Researcher: Which surface of the target does this nanobody cover?

Modeller: It sits across a patch of strands and neighbouring loops on a phage head closure protein from Bacteroides, where basic side chains lie among aromatic and aliphatic ones. The structures and the changes in binding are all computed predictions, not measurements.

Researcher: The target sequence is: MQAGQLKDIIEFEKRELITNEFNEQMIEYHKCLTTKAQVEYSSGSRAIENNEMVVNYSPTFNIRYYHNINETMRIKFNNQYYRIVSIQPFKQYQYKRIITELINE

The starting nanobody is: QVQLQESGGGLVQAGGSLRLSCAASGSIRSIIDNGWYRQAPGKLRELVAAIDSGGSTYYADSVKGRFTISRDNAKNTVYLQMNSLKAEDTAVYYCNADIWDDRLGRDYWGQGTQVTVSS

Predicted complex (target, then binder):
Amino acid sequence: MQAGQLKDIIEFEKRELITNEFNEQMIEYHKCLTTKAQVEYSSGSRAIENNEMVVNYSPTFNIRYYHNINETMRIKFNNQYYRIVSIQPFKQYQYKRIITELINE
Amino acid sequence: QVQLQESGGGLVQAGGSLRLSCAASGSIRSIIDNGWYRQAPGKLRELVAAIDSGGSTYYADSVKGRFTISRDNAKNTVYLQMNSLKAEDTAVYYCNADIWDDRLGRDYWGQGTQVTVSS
Repeated sequence: MQAGQLKDIIEFEKRELITNEFNEQMIEYHKCLTTKAQVEYSSGSRAIENNEMVVNYSPTFNIRYYHNINETMRIKFNNQYYRIVSIQPFKQYQYKRIITELINE
Repeated sequence: QVQLQESGGGLVQAGGSLRLSCAASGSIRSIIDNGWYRQAPGKLRELVAAIDSGGSTYYADSVKGRFTISRDNAKNTVYLQMNSLKAEDTAVYYCNADIWDDRLGRDYWGQGTQVTVSS
């Protein structure tokens, strides 16, 4: 993968489980990696929810192969957060493809 | 602008060790990843090792367990410690820096340092 194809900056955040003073488990995210990515949109899919048409986007992030990431992390991009659905390694082309979903919070 | 200068190459007997250094200058705060690549005569340049902004490291299978990449942010220097060297490690070694540049997706290369492993 050539550096010129990686045009956007993204951040990975790792998930940390903490126990509060009431013995309740809570999830915190902490930035663990800032890197460049090629961002690809699949042109959006259309679905009918509650009798109206909605457009669903599933951005794919392509990053350099050598990053050590996993599916429990999330991606921050353009002030939005994305859950990692899958990571597809392509060693011969020296990149990883990351399938995501927007996190609505 | 980032400038990279490799040092530490040379002639070493098989089984020996070398430590390569890559000093960075210029816009070093924009560096997000560092890599070491090598090119042997008649072969394509290959990634040997990388260290990313999170501190995670990558190694080619041919060097795992023998080579260690590290970075000293105080000295703006990335290192490649090469142990148990073999004749097949003979190559020109190049330092690479990948940078954040919101106008351009560029990386930077040093001029290379020769490593020769004699049997």

Each step modifies the parent, the best design so far. What does G54->Y in CDR2 do?

Modeller: It is predicted to destabilize the complex greatly. The glycine only grazes target C32 and L33, while the tyrosine lies against them and K31. However, binder D52 loses its hydrogen bond and packing with target H67, and binder Y58 leaves target Y65. The ring probably makes room for itself at its neighbours' expense.

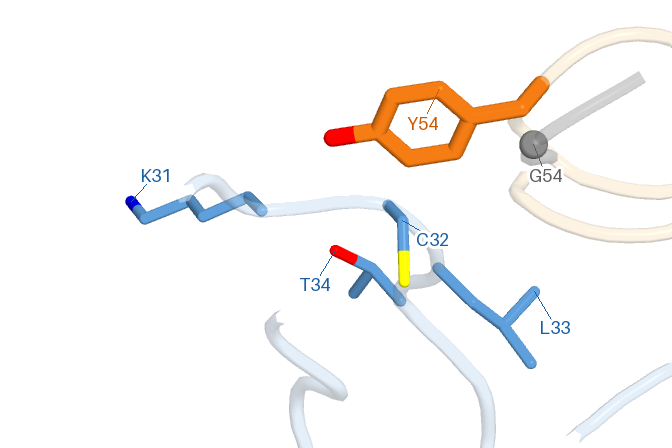
G54->Y beside target K31, C32, L33 and T34, with the old side chain gray, the new one orange and target residues blue. Each close-up shows one of several predicted models, with close polar atoms joined by dashes; the discussion ignores those that don't recur across predictions.

Researcher: What about D98->G in CDR3?

Modeller: The prediction is a less stable complex. The aspartate forms salt bridges with target K36 and R64, whereas glycine hardly reaches K36. Losing a negative charge beside these basic residues is the likely cost.

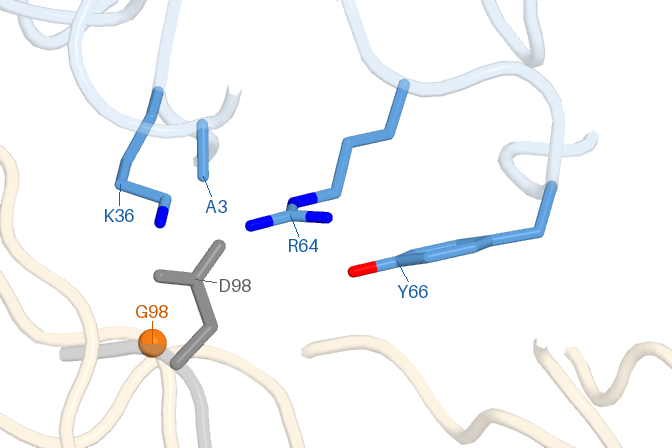
D98->G with target A3, K36, R64 and Y66.

Researcher: And W100->L, in the same loop?

Modeller: That is predicted to stabilize the complex, and L100 is carried forward. Both side chains rest on target I9, so the contacts alone don't explain the gain. Perhaps the smaller, branched leucine fits this aliphatic spot more easily than a broad indole.

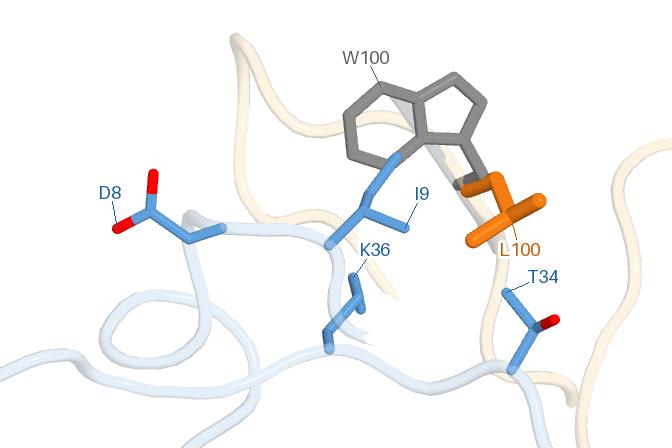
W100->L near target D8, I9, T34 and K36.

Researcher: How does G105->L in CDR3 fare?

Modeller: It is expected to destabilize the complex. The glycine's backbone hydrogen bond to target G4 gives way to leucine packing against target K36. Binder D33 gains a salt bridge to target R64 and binder D98 packs against K36, but binder I99 loses its backbone hydrogen bond to that lysine. The new contacts apparently don't repay the disturbed backbone bonding.

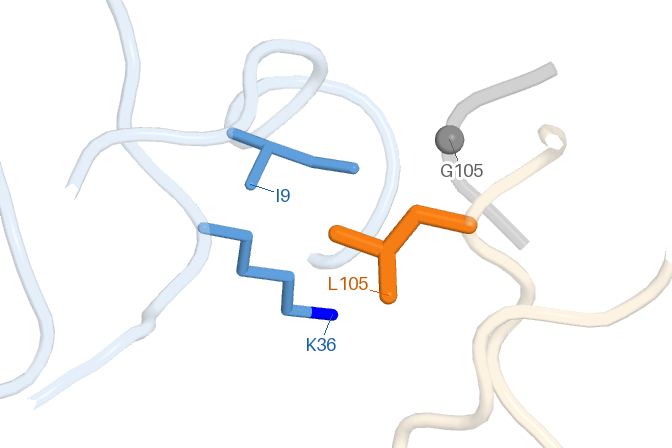
G105->L near target I9 and K36, with the old binder overlaid on the new pose.

Researcher: What happens with D52->Y in CDR2?

Modeller: A large destabilization is predicted. The aspartate fits against target L33 and H67 and hydrogen bonds to the histidine. The tyrosine variant cannot be placed reliably on the target, so its contacts are unknown, though the ring may simply be too big here.

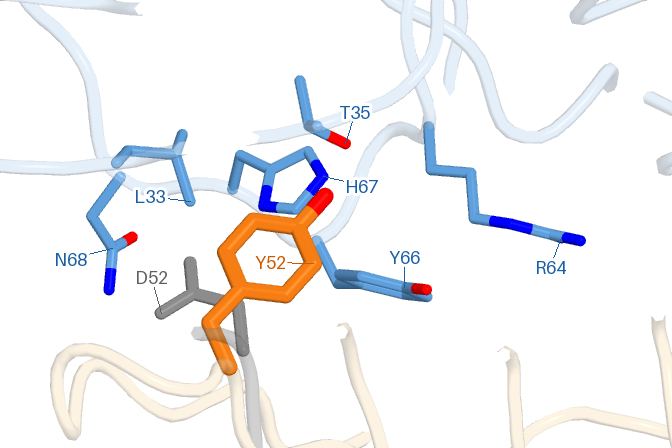
D52->Y among target L33, T35, R64, Y66, H67 and N68, with the variant overlaid on the parent's pose.

Researcher: And Y58->R, also in CDR2?

Modeller: It is predicted to destabilize the complex severely. Arginine still lies along target Y65 and Y66, as the tyrosine does, while binder I99 loses its backbone hydrogen bond to target K36. That explains the size of the effect only partly. A rigid aromatic ring may suit those tyrosines better than a flexible cation.

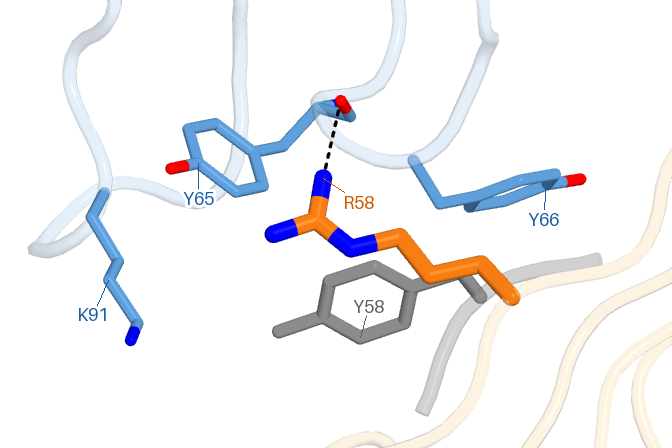
Y58->R with target Y65, Y66 and K91.

Researcher: What does S56->I do in that loop?

Modeller: The modelled complex is much less stable. Serine sits against target N68, which isoleucine only brushes, and binder D52 again loses its hold on target H67. As at position 54, extra bulk seems to unseat CDR2.

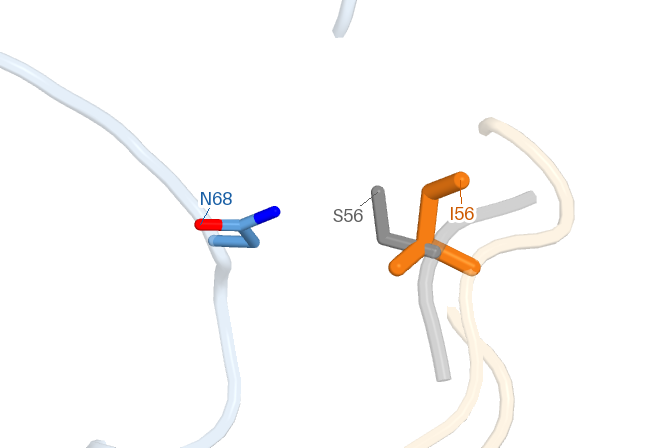
S56->I beside target N68.

Researcher: Back in CDR3, what about D102->G?

Modeller: This step is predicted to stabilize the complex, so the parent now carries L100 and G102. Neither residue at 102 touches the target consistently. Elsewhere, binder Y37 and N96 gain hydrogen bonds to target R64, and binder D98 packs against target K36, although binder I99 loses its backbone bond to K36. The effect looks indirect: glycine allows backbone angles that other residues disfavor, which may let the loop settle differently.

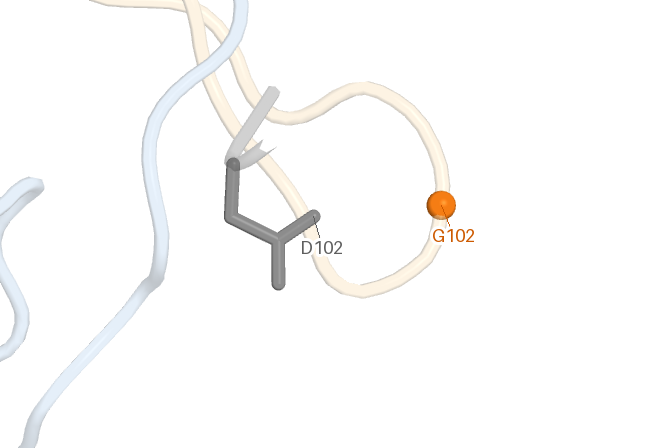
D102->G with the old binder overlaid on the new pose and no target residue near enough to draw.

Researcher: How does D107->Y in CDR3 compare with that parent?

Modeller: It is predicted to destabilize the complex sharply. In this parent, the aspartate forms salt bridges with target K36 and R64, and its backbone bonds to that of target G4. Tyrosine merely leans on target A3 and R64. Binder D61 gains a salt bridge to target K91, but binder D33, Y37 and L47 lose contacts with target H67, R64 and Q94, respectively. Packing seems a poor replacement for charge pairing here.

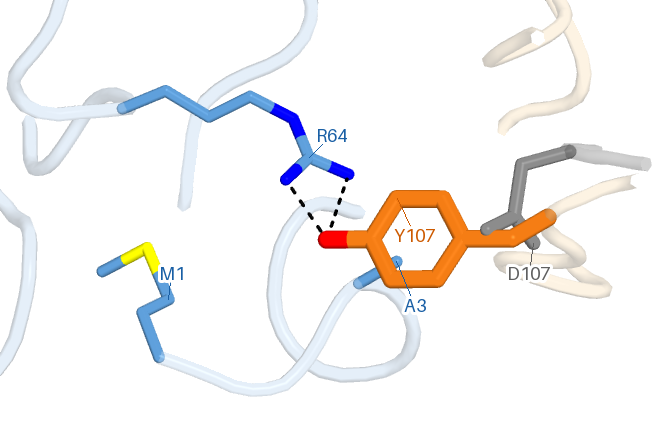
D107->Y near target M1, A3 and R64, with the old binder overlaid on the new pose.

Researcher: What if L100->W restores the original residue?

Modeller: The reversal is predicted to destabilize the complex. Tryptophan still meets target I9, and binder D33 gains a hydrogen bond to target T35, but binder D101 comes away from target L6. Leucine is thus favored with either residue at 102, plausibly for its shape.

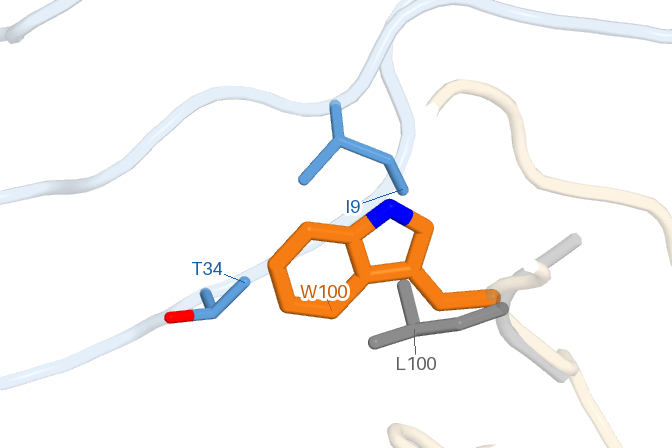
L100->W beside target I9 and T34.

Researcher: And G105->R?

Modeller: Predicted stability falls steeply. In the current parent, the glycine's backbone bonds to that of target K7. Arginine loses this bond and scarcely meets target K36. Binder Y37 and N96 also release target R64, and binder L47 leaves target Q94. A long side chain probably displaces the loop, and positive charge near the target's lysines may add to the cost.

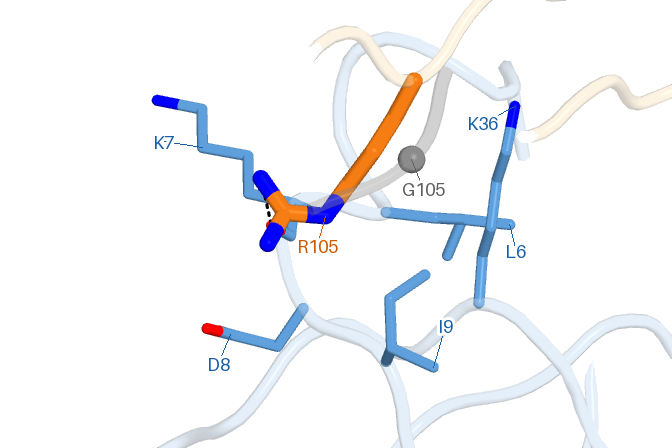
G105->R with target L6, K7, D8, I9 and K36.

Researcher: Next door in CDR3, what does L104->F do?

Modeller: Predicted stability is essentially unchanged, and the parent keeps leucine. Either side chain lies across target L6, K7 and D8, so the ring appears to offer nothing extra.

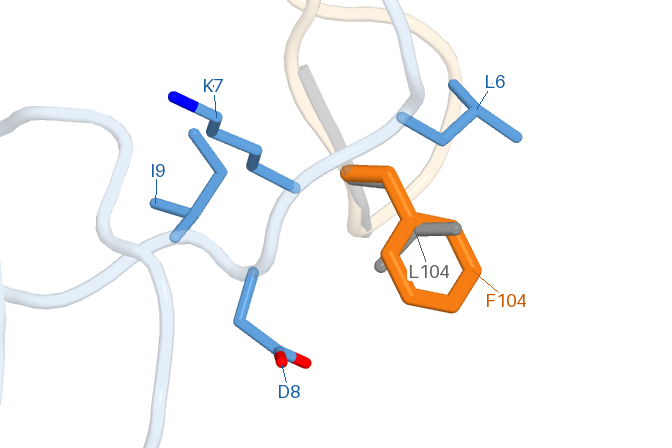
L104->F alongside target L6, K7, D8 and I9.

Researcher: And L104->Y?

Modeller: That is predicted to be about neutral too, and it isn't kept. Tyrosine covers the same target residues as leucine, with no evident benefit from its hydroxyl.

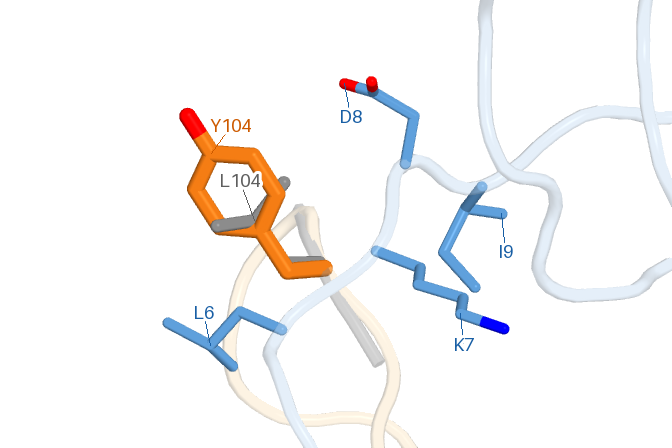
L104->Y alongside target L6, K7, D8 and I9.

Researcher: Turning to CDR1, what about D33->I?

Modeller: It is predicted to destabilize the complex greatly. The aspartate hydrogen bonds to target Y66 and H67 while packing against Y66, and isoleucine keeps only the packing. Binder L47, D98 and D101 also lose packing with target Q94, R64 and L6, respectively. The polar bonds may help position the wider interface.

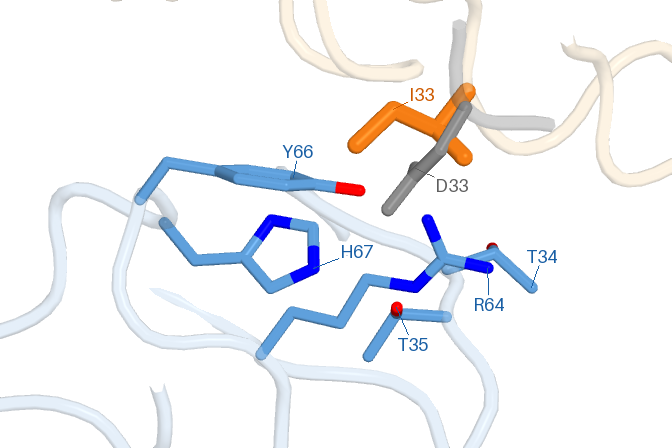
D33->I among target T34, T35, R64, Y66 and H67.

Researcher: How does D33->Y fare?

Modeller: Again, a far less stable complex is predicted. Tyrosine lies against target R64 and makes none of the aspartate's bonds. Binder Y37 loses its hydrogen bond to R64, and binder L47 and A50 part from target Q94 and Y66. A hydroxyl on a long ring apparently cannot stand in for a compact carboxylate.

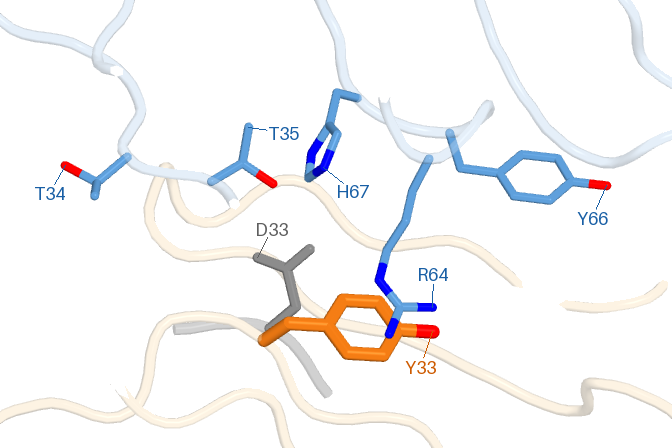
D33->Y among target T34, T35, R64, Y66 and H67.

Researcher: What does L104->R do in CDR3?

Modeller: It leaves predicted stability about level, so leucine stays. Arginine keeps the packing against target L6 and K7, presumably through its hydrocarbon stem, and forms a salt bridge with target D8. The cost of stripping water from the charges may cancel that pairing's benefit.

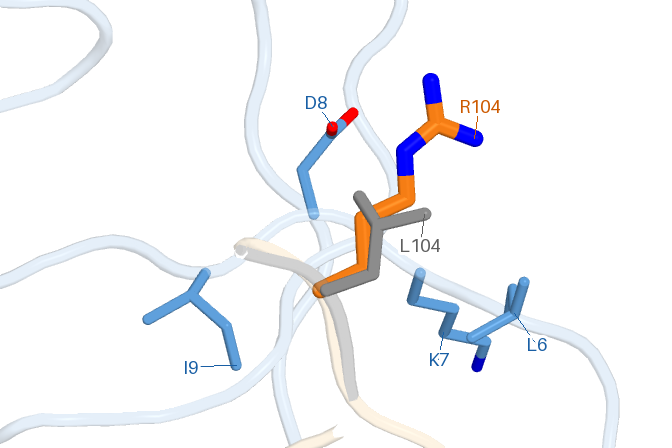
L104->R alongside target L6, K7, D8 and I9.

Researcher: And L104->N?

Modeller: This substitution is predicted to destabilize the complex. Asparagine gives up leucine's packing and only skims target K7 and I9. Binder Y37 and N96 lose their bonds to target R64, and binder L47 leaves target Q94. Since leucine, phenylalanine, tyrosine and arginine all serve, the position seems to need more packing surface than a short amide offers.

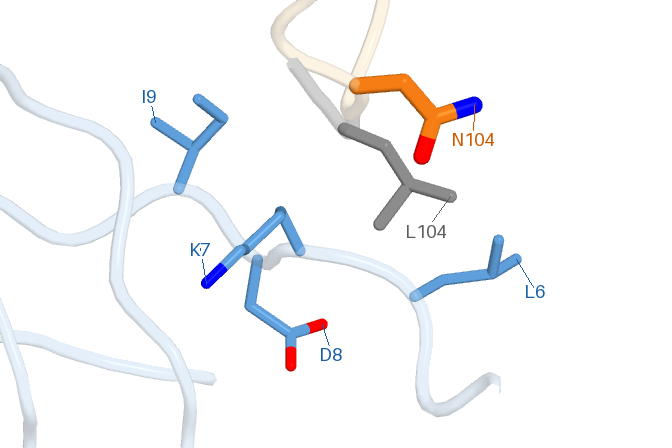
L104->N alongside target L6, K7, D8 and I9.

Researcher: What about G105->A?

Modeller: Little change in stability is predicted, and glycine remains. Alanine preserves the backbone bond to target K7 and adds packing against target I9 and K36. A methyl group seems to fit, whereas leucine and arginine each cost this position its backbone bond.

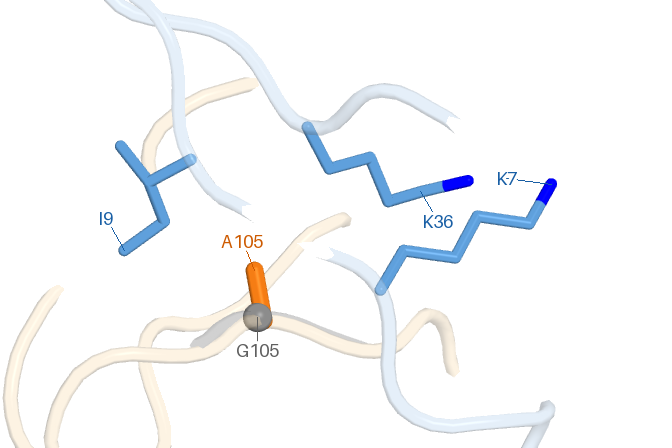
G105->A near target K7, I9 and K36.

Researcher: Which design comes out best overall?

Modeller: The one carrying W100->L and D102->G. It is predicted to form a far more stable complex than the starting nanobody, and its interface is modelled with confidence.

Its sequence is: QVQLQESGGGLVQAGGSLRLSCAASGSIRSIIDNGWYRQAPGKLRELVAAIDSGGSTYYADSVKGRFTISRDNAKNTVYLQMNSLKAEDTAVYYCNADILDGRLGRDYWGQGTQVTVSS

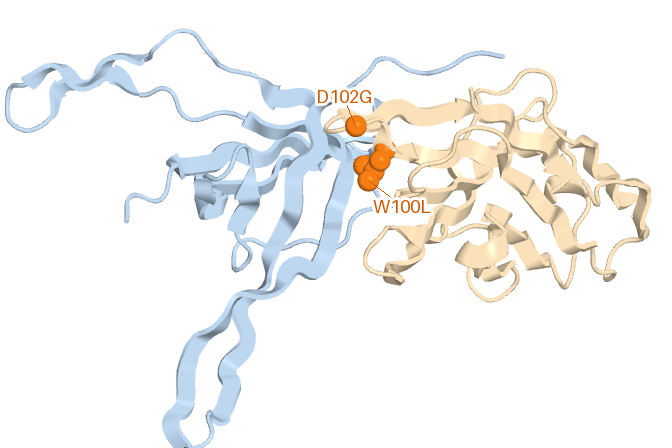
The whole final complex, with the target pale blue, the binder pale orange and side chains that differ from the start as orange spheres.

Researcher: So what does this target want from a binder?

Modeller: The predictions favor acidic side chains at binder positions 98 and 107, facing target K36 and R64, with binder Y37 and N96 adding hydrogen bonds to R64. At the target loop from Y65 to N68, they favor compact hydrogen-bonding aspartates at binder 33 and 52, a tyrosine at 58, and small residues at 56 and nearby 54.

Along target L6 to I9, they favor leucine over tryptophan at binder 100, a side chain with ample packing surface at 104, and glycine or alanine at 105 to preserve backbone pairing. Glycine is preferred to aspartate at 102, even without a steady contact. They argue against removing the interface aspartates, putting arginine at 58, using a short polar residue at 104, or crowding CDR2 and position 105 with bulky side chains.